The target was the phage head-tail adapter protein from Pseudomonadaceae.

Target sequence: MNKTILRTLADGIADYHSATGAVLASGVEVIMERDIERFDAGGGMLDRAVTITVRKSLLQPFDRQGAFAMDGKTWHIDGIERDDGHMITLYVVP

Starting minibinder sequence: NKELKILFLLFRFIFYYRYFVRLGRRIYERKKNGEYDEKTREIERERREVRFELARILVKIEQL

Predicted structure:
């Protein structure tokens, strides 16, 4: 097995940047999902969000204000949906 | 017992991958029939969790 195992499930390859634009990691495999309903604490009502899921270990150092560059687009981190210590899922905005 | 762990993880991967495909087919069929209701959203959420589990299984195999 190798570092490209996620390739079977991944939607693409992205570069991870700091808030200031410095490349923190390149060539990271990501799972990108659109039209994800974001649940509020009230349990029902949502907007629709875009998420990026990636191996947590590839985002070191982690910049909560960072961004992913993918296919000529930049996706800015807008919060953390889930983090199980292995995979992290981030809400992103253009 | 590394070898047994790998076989167990591969079995789990195959099981969840087949489930992932089935859920995808169900979502497709519901949307084709115009069913964009809460049930369809529930299936989409379940399929998303299965995709995340598949990815986690692969990472675990890689670490062995």
């Amino acid at each position: 097995m190798n570092k490209t195992i996620l390739r079977t499930l991944a939607d693409g390859i992205a570069d991870y940047h700091s808030a200031t634009g410095a490349v923190l990691a390149s060539g990271v495999e990501v799972i990108m999902e659109r039209d994800i309903e974001r649940f509020d604490a009230g349990g029902g009502m949502l907007d629709r969000a875009v998420t990026i899921t990636v191996r947590k270990s590839l985002l070191q150092p982690f910049d909560r204000q960072g961004a992913f560059a993918m296919d000529g687009k930049t996706w800015h981190i807008d919060g953390i949906e889930r983090d199980d210590g292995h995979m992290i899922t981030l809400y992103v905005v253009p | 017992n590394k070898e047994l762990k790998i076989l167990f993880l591969l079995f789990r991967f195959i099981f969840y991958y087949r489930y992932f495909v089935r859920l995808g087919r169900r979502i497709y069929e519901r949307k084709k029939n115009g069913e964009y209701d809460e049930k369809t959203r529930e299936i989409e959420r379940e399929r998303r969790e299965v995709r995340f589990e598949l990815a986690r299984i692969l990472v675990k195999i890689e670490q062995l």

All structures and effects on binding described here were computed, not measured.

## Variant 1: R48T, R51Q, L58M

The mutations R48T, R51Q and L58M, all in the binder's second helix, were predicted to impair binding. They removed two positive charges and replaced a leucine with a more flexible side chain. Neither this variant nor the starting design could be placed reliably on the target, so contacts could not explain the difference. The starting sequence remained the working design.

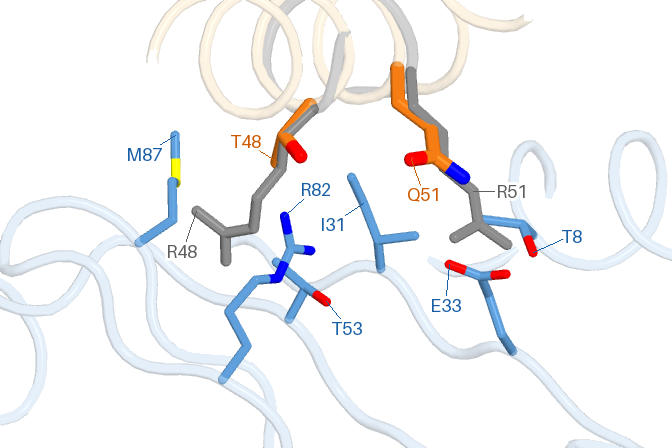
Binder R51Q and R48T near target I31, E33 and T53, with the old binder laid onto the new pose (old side chains gray, new ones orange, target residues blue). Throughout, dashed lines are the polar contacts of just the one model drawn; a bond that most other predictions lack is treated as absent in the text.

## Variant 2: Y19L, R51K

Combining Y19L in helix 1 with R51K in helix 2 left predicted affinity about the same. In the model, K51 formed a salt bridge with target D11 and lay against target I31, a reasonable use of a long side chain with a charged tip. Binder L19 made no consistent contact. These interactions brought no advantage, and neither mutation was kept.

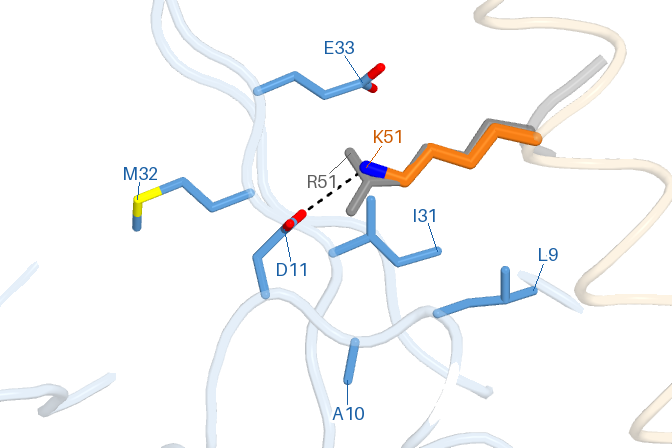
Binder R51K beside target D11, I31 and E33.

## Variant 3: F52T, I61M

With F52T and I61M in helix 2, the binder ranked lower than the starting design. Threonine offers much less nonpolar surface than phenylalanine and is less favorable in a helix. Either could have mattered, but there was no dependable binding mode in which to check, and the pair was dropped.

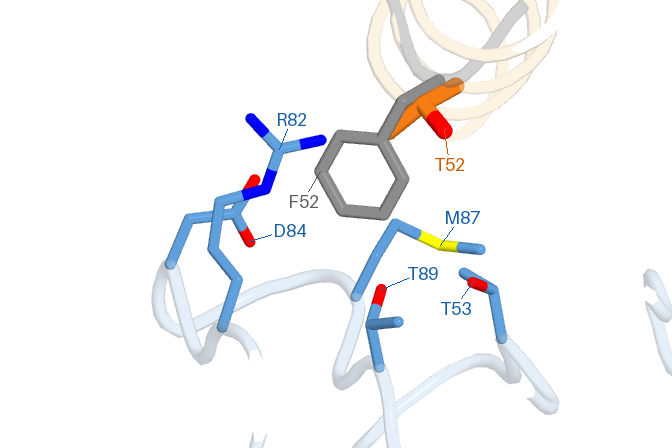
Binder F52T near target T53, R82 and M87.

## Variant 4: R41H, R51D, I61K

Three helix 2 mutations, R41H, R51D and I61K, sent computed binding down. They largely removed the charge at position 41, reversed it at 51 and introduced one at the formerly hydrophobic 61. The complex was too uncertain to assign a cause, and the working design stayed unchanged.

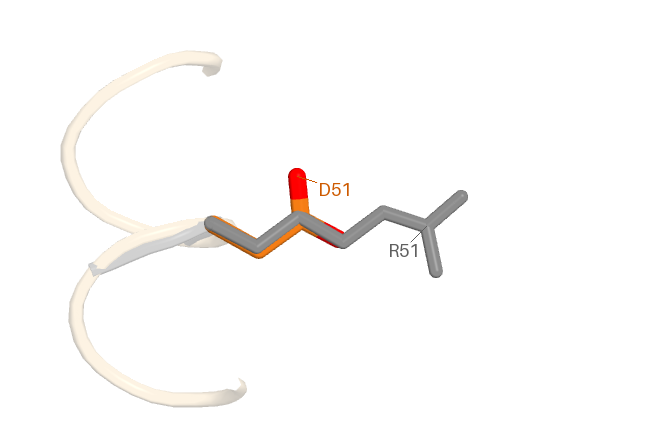
Binder R51D, with the old binder laid onto the new pose and no target residue near enough to draw.

## Variant 5: E49Q, R51K, E62Q

When R51K was joined by E49Q and E62Q, also in helix 2, predicted affinity decreased. R51K had been part of a neutral pair earlier, which cast some suspicion on the loss of the two acidic groups. That was only an inference, since the binder's placement remained unresolved. The variant was set aside.

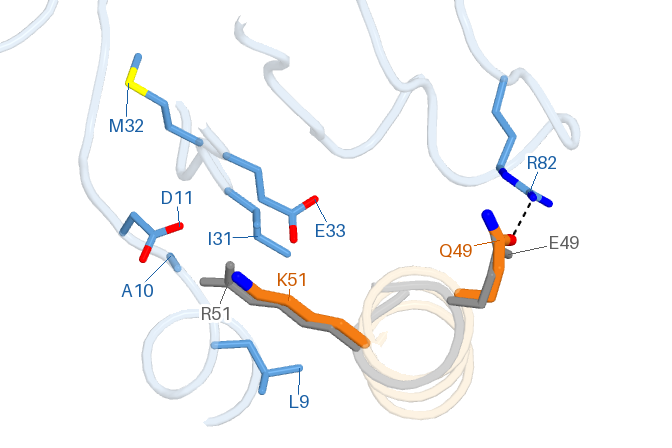
Binder R51K and E49Q with target D11, E33 and R82.

## Variant 6: R48D

R48D alone was predicted to impair binding and was not kept. It exchanged a long, positive side chain in helix 2 for a short, negative one. The result suggested that length or charge mattered here, although neither model was certain enough to identify a partner on the target.

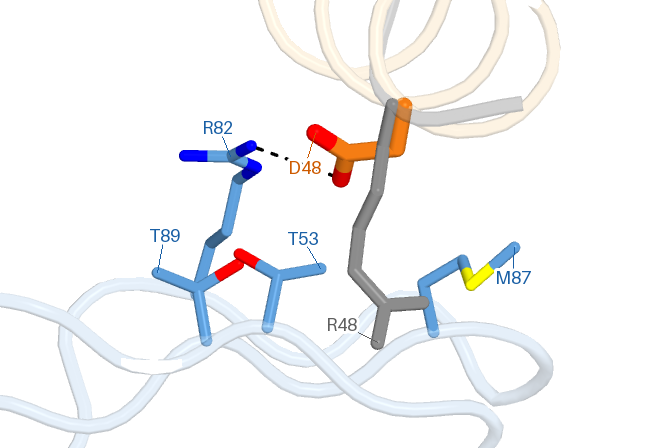
Binder R48D near target T53, R82 and T89, with the old binder laid onto the new pose.

## Variant 7: F52L, L58A

The helix 2 pair F52L and L58A was predicted to improve binding greatly. The binder now took a well-defined position, with L52 resting against target T53 and R82, and A58 against target I5. Both mutations reduced bulk while staying nonpolar, which plausibly let the helix sit closer to the target. Their separate contributions could not be distinguished. This variant became the working design.

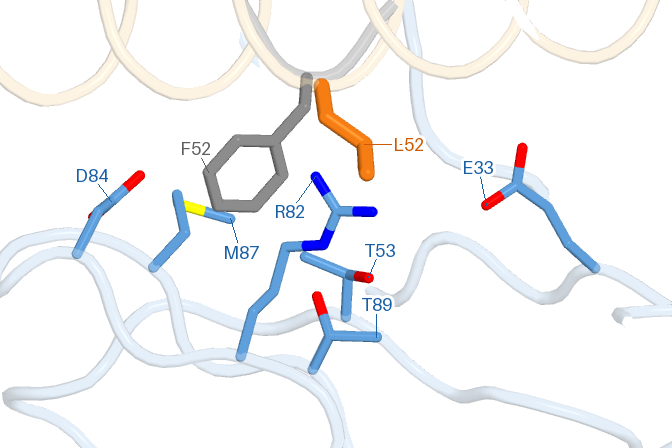
Binder F52L among target T53, R82, M87 and T89.

## Variant 8: A55L, R56S

Adding A55L and R56S to helix 2 made computed binding go down sharply. In the working design, A55 just grazed a hydrophobic cluster of target L6, L9, I31 and M87, while R56 lay along target D84 and H86. The variant lost its defined placement. Leucine matched the cluster chemically but may have been too large for it, or the arginine contacts may have been missed. The pair was rejected.

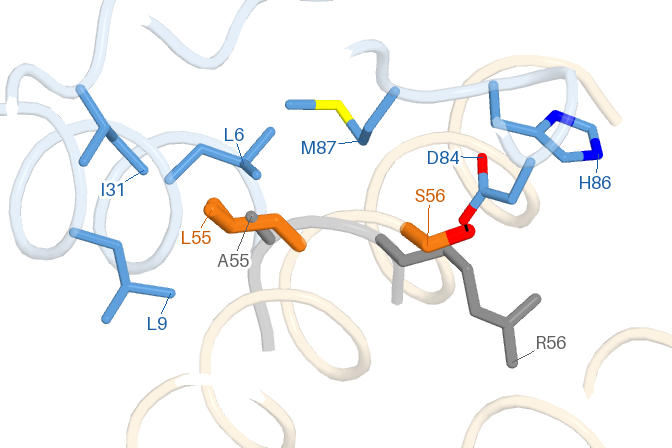
Binder A55L and R56S with target L6, L9, I31, D84, H86 and M87.

## Variant 9: R48K

The single mutation R48K ranked far lower than the working design. From helix 2, binder R48 had formed salt bridges with target E33 and E81, hydrogen-bonded to target T51 and packed against target E33 and I36, despite the nearby positive charge of target R82. With lysine, no reliable complex emerged. Charge alone was evidently insufficient, probably because arginine's broad guanidinium group can engage several partners at once. The arginine stayed.

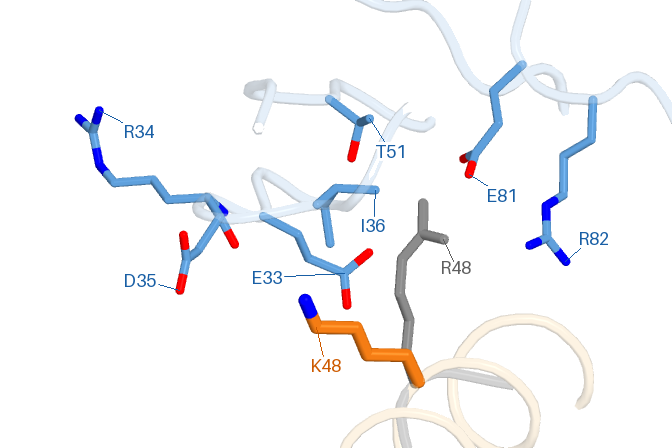
Binder R48K near target E33, T51 and E81, with the variant laid onto the earlier design's pose.

## Variant 10: E62D

With E62D, near the end of helix 2, predicted affinity decreased steeply. The glutamate had lain against target T4 and formed a salt bridge with target R55, whereas the aspartate variant could not be positioned with confidence. Aspartate carries the same charge on a shorter side chain and favors helices less, so reach or local helix stability may have suffered. E62 was retained.

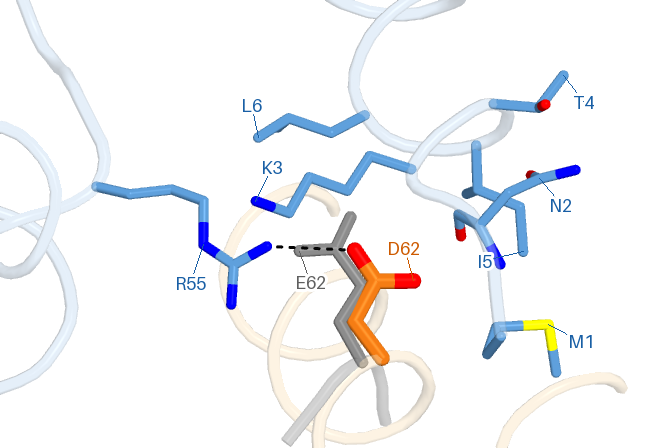
Binder E62D beside target T4, I5 and R55.

## Variant 11: R51L, V59Q, K60T

A variant carrying R51L, V59Q and K60T in helix 2 was predicted to bind worse. Binder R51 had formed salt bridges with target D11 and E33, hydrogen-bonded to the backbone of target L9 and leaned on target I31. Leucine packed against target L9, I31 and E33 but could make none of those polar bonds. T60 also lost the contact that K60 had with target H86.

There were gains too. Q59 kept the valine's contact with target M87, reached target H86 and R55, and hydrogen-bonded to the latter, while binder E62 acquired hydrogen bonds to the backbone of target I5 and L6. The losses apparently outweighed these, and the variant was dropped.

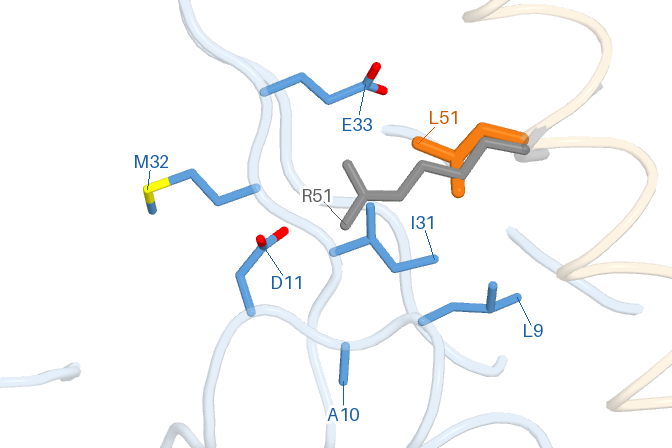
Binder R51L with target L9, D11, I31 and E33.

## Variant 12: F13V, R41E, R48P

F13V in helix 1, with R41E and R48P in helix 2, was predicted to impair binding severely. No clear binding mode survived. Binder F13 had covered target I5 and L9, and binder R41 had sat near the target's own R48, a repulsion that glutamate might have relieved. Proline was the likeliest culprit, since it removed the polar network of binder R48 and tends to disrupt helices. None of the three was kept.

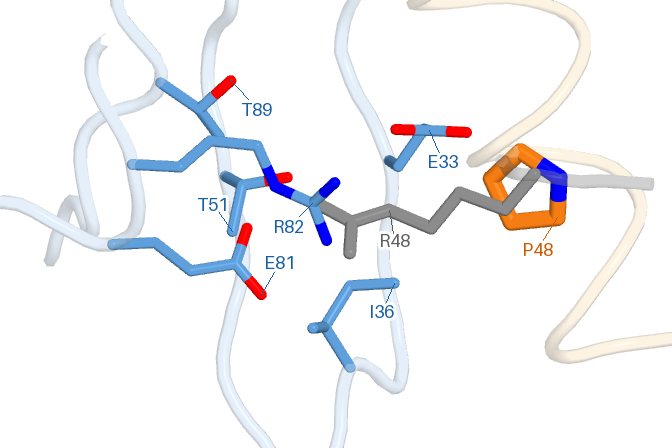
Binder R48P near target E33, T51 and E81, with the variant laid onto the earlier design's pose.

## Variant 13: F13W, R48H, A58E

The combination of F13W, R48H and A58E ranked far lower and was discarded. Its placement was uncertain, and each mutation offered a possible reason. Histidine was shorter than binder R48 and mostly uncharged, a poor match for target E33 and E81. Glutamate at 58 put a charge where alanine had met target I5, and tryptophan added bulk where helix 1 met target I5 and L9.

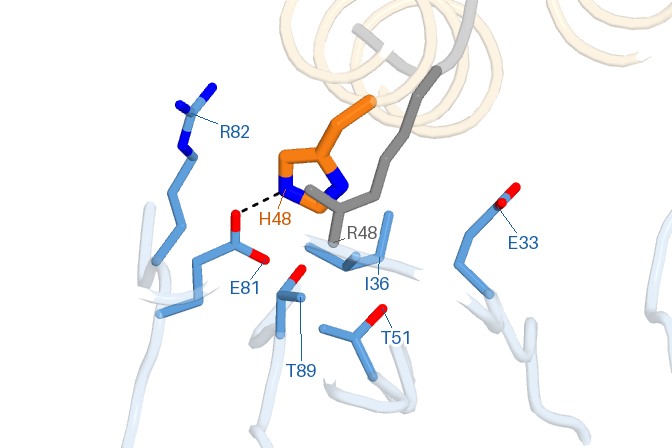
Binder R48H among target E33, I36, T51 and E81.

## Variant 14: E49S, R56K, K60Y

After E49S, R56K and K60Y were introduced into helix 2, computed binding went far down. Binder E49 had paired with target R82, R56 had touched target D84 and H86, and K60 had also rested on that histidine. Serine could not preserve the salt bridge, which may have contributed, but the variant gave no trustworthy structure in which to separate the effects. The working design was unchanged.

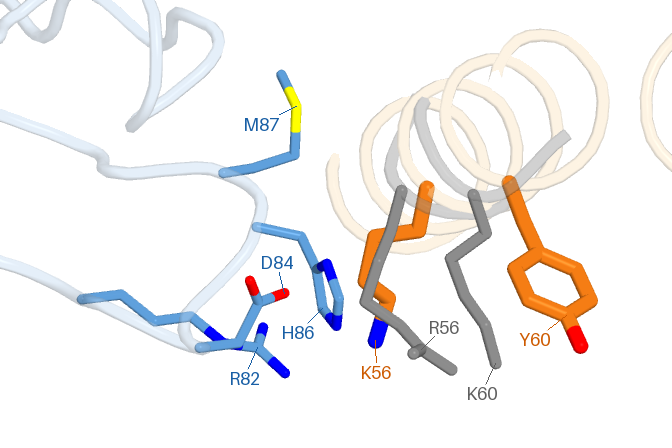
Binder R56K and K60Y near target D84 and H86.

## Variant 15: R56S

On its own, R56S increased predicted affinity. The arginine's packing against target D84 and H86 gave way to a hydrogen bond from serine to D84. Nearby in helix 2, A55 now packed against target M87 and V59 against target H86, as though the smaller side chain had let the helix settle. R56S entered the working design.

This also clarified variant 8, which differed from this one only by A55L. The large predicted loss there traced to the leucine, most likely through crowding.

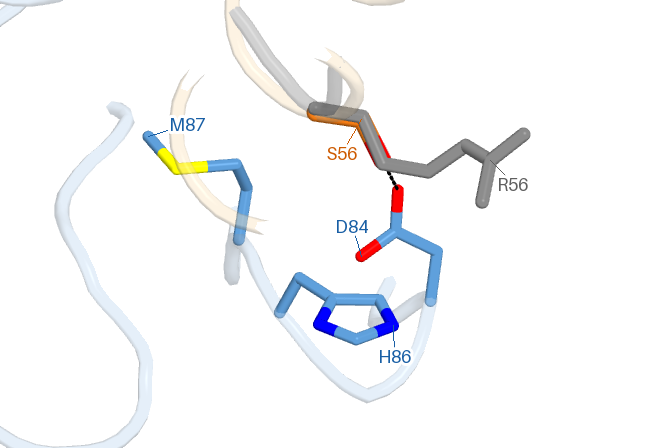
Binder R56S beside target D84, H86 and M87.

## Variant 16: F11G, L54A, K60Q

With F11G in helix 1 and L54A and K60Q in helix 2, the binder was predicted to bind far better. L54 had rested on target L9, which alanine only brushed, but binder Y17 and F20 from helix 1 now packed against that leucine. Binder L52 also gained target I31, while A55 lost its packing against target M87. Q60 touched target H86 as the lysine had, and position 11 had no persistent target contact before or after.

Trimming residue 54 may have given helix 1 access to the target's hydrophobic helix, although no variant isolated that mutation. All three were carried forward.

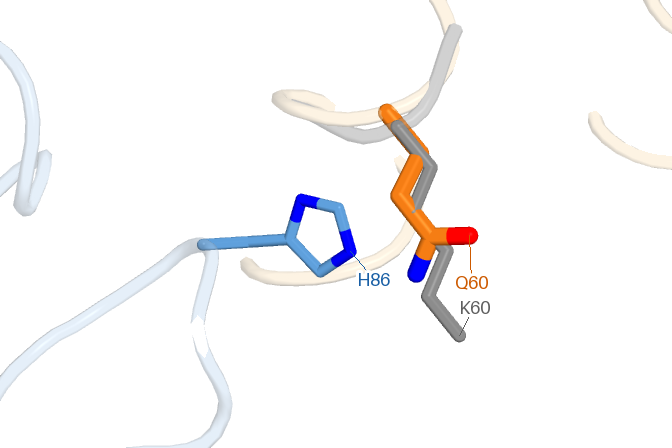
Binder K60Q next to target H86.

## Variant 17: K5R, F15I

K5R and F15I in helix 1 left computed binding essentially unchanged. Neither position engaged the target consistently with its old or new side chain, and the mutations preserved positive charge and hydrophobicity, respectively. That fitted the neutral result, and they were not adopted.

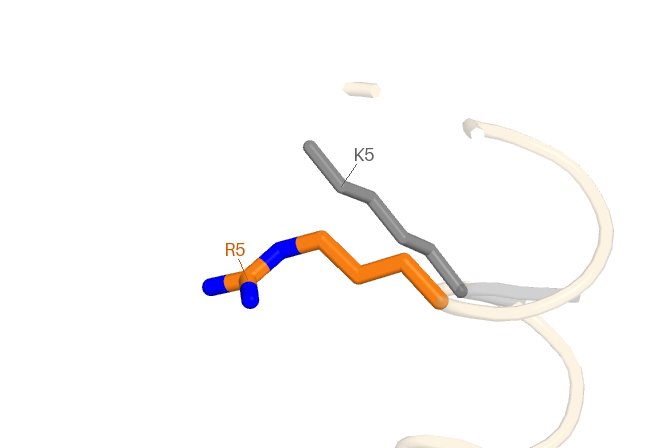
Binder K5R, with no target residue near enough to draw.

## Variant 18: R48I, E62D

Pairing R48I with E62D in helix 2 decreased predicted affinity by a large margin. Isoleucine still packed against target E33 and I36, but lost the salt bridges to target E33 and E81 and the hydrogen bond to target T51. Aspartate kept the salt bridge to target R55, but lost the contact with target T4 and the hydrogen bond to the backbone of target I5. Each replacement thus did only part of the original's job, in keeping with the sensitivity of both positions in variants 9 and 10. Neither was kept.

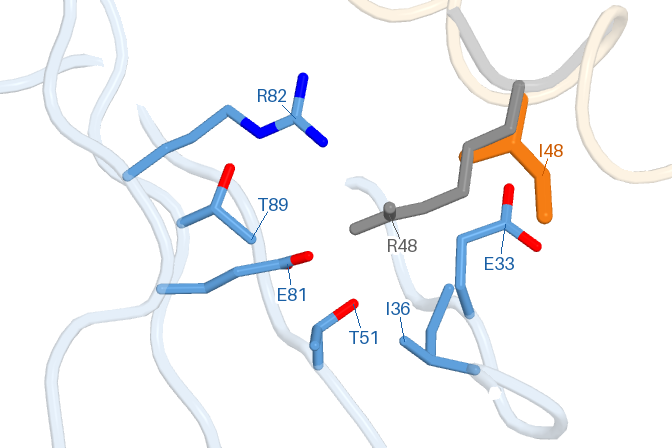
Binder R48I with target E33, I36, T51 and E81.

## Variant 19: R51Y, L52W

The adjacent helix 2 mutations R51Y and L52W ranked far lower than the working design and were rejected. Binder R51 had linked target D11, E33 and the L9 backbone, and L52 had fitted against target I31, T53 and R82. With the two aromatics, the binding mode became uncertain. Tyrosine could not replace the salt bridges and tryptophan may have overfilled its site, though their shares of the loss were unknown.

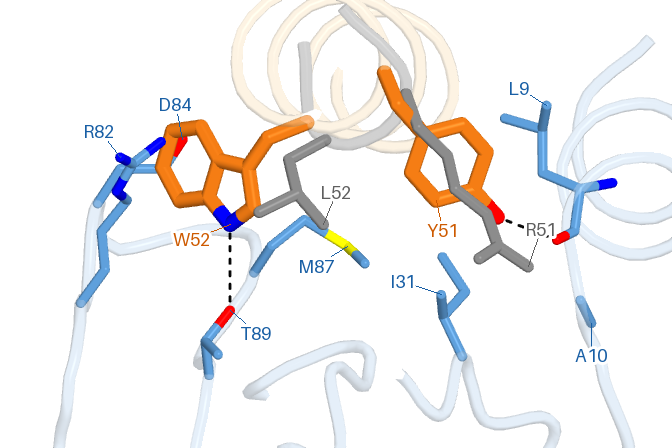
Binder L52W and R51Y near target L9, I31, R82 and M87.

## What the predictions favored

The best design was variant 16, which carried F11G, F52L, L54A, R56S, L58A and K60Q. It ranked far higher than the starting design and had a confidently modelled interface.

Final sequence: NKELKILFLLGRFIFYYRYFVRLGRRIYERKKNGEYDEKTREIERERREVRLEAASIAVQIEQL

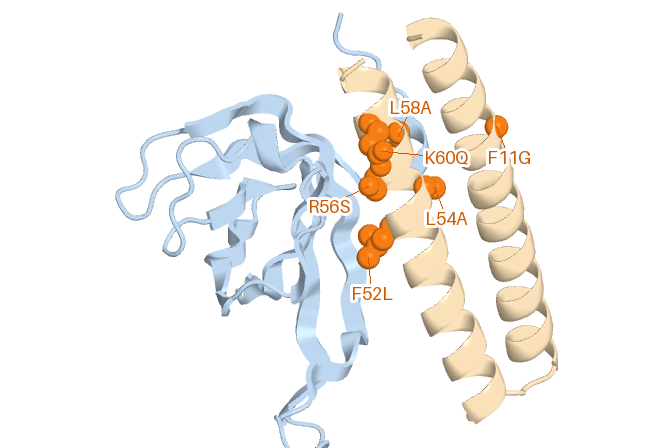
The whole final complex, with the target pale blue, the binder pale orange and the side chains that differ from the start as orange spheres.

Helix 2 carried most of the interface, and the predictions favored long, charged side chains at its polar sites. Arginine at binder position 48 reached target E33, E81 and T51, and arginine at 51 reached target D11, E33 and the L9 backbone. Glutamate at 62 spanned target R55, T4 and the I5 backbone. Binder R41 and R45 added salt bridges to target E37, and binder E49 to target R82, though these were never tested individually.

Between the polar sites, the predictions favored modest side chains: leucine at 52, alanine at 54, 55 and 58, and a serine at 56 that hydrogen-bonded to target D84. The evidence for 52, 54 and 58 came from combined mutations. The target's hydrophobic I5 and L9 were covered by binder F13, Y17 and F20 from helix 1, together with A58 and I61, while binder V59, Q60 and Q63 gathered around target H86.

The clearest things to avoid, by these predictions, were leucine at binder position 55 and even the charge-preserving mutations R48K and E62D. Every combination that removed the positive charge at 51 also ranked lower. Overall, the models preferred a compact helical face whose charged side chains had the length and shape to meet several target partners at once.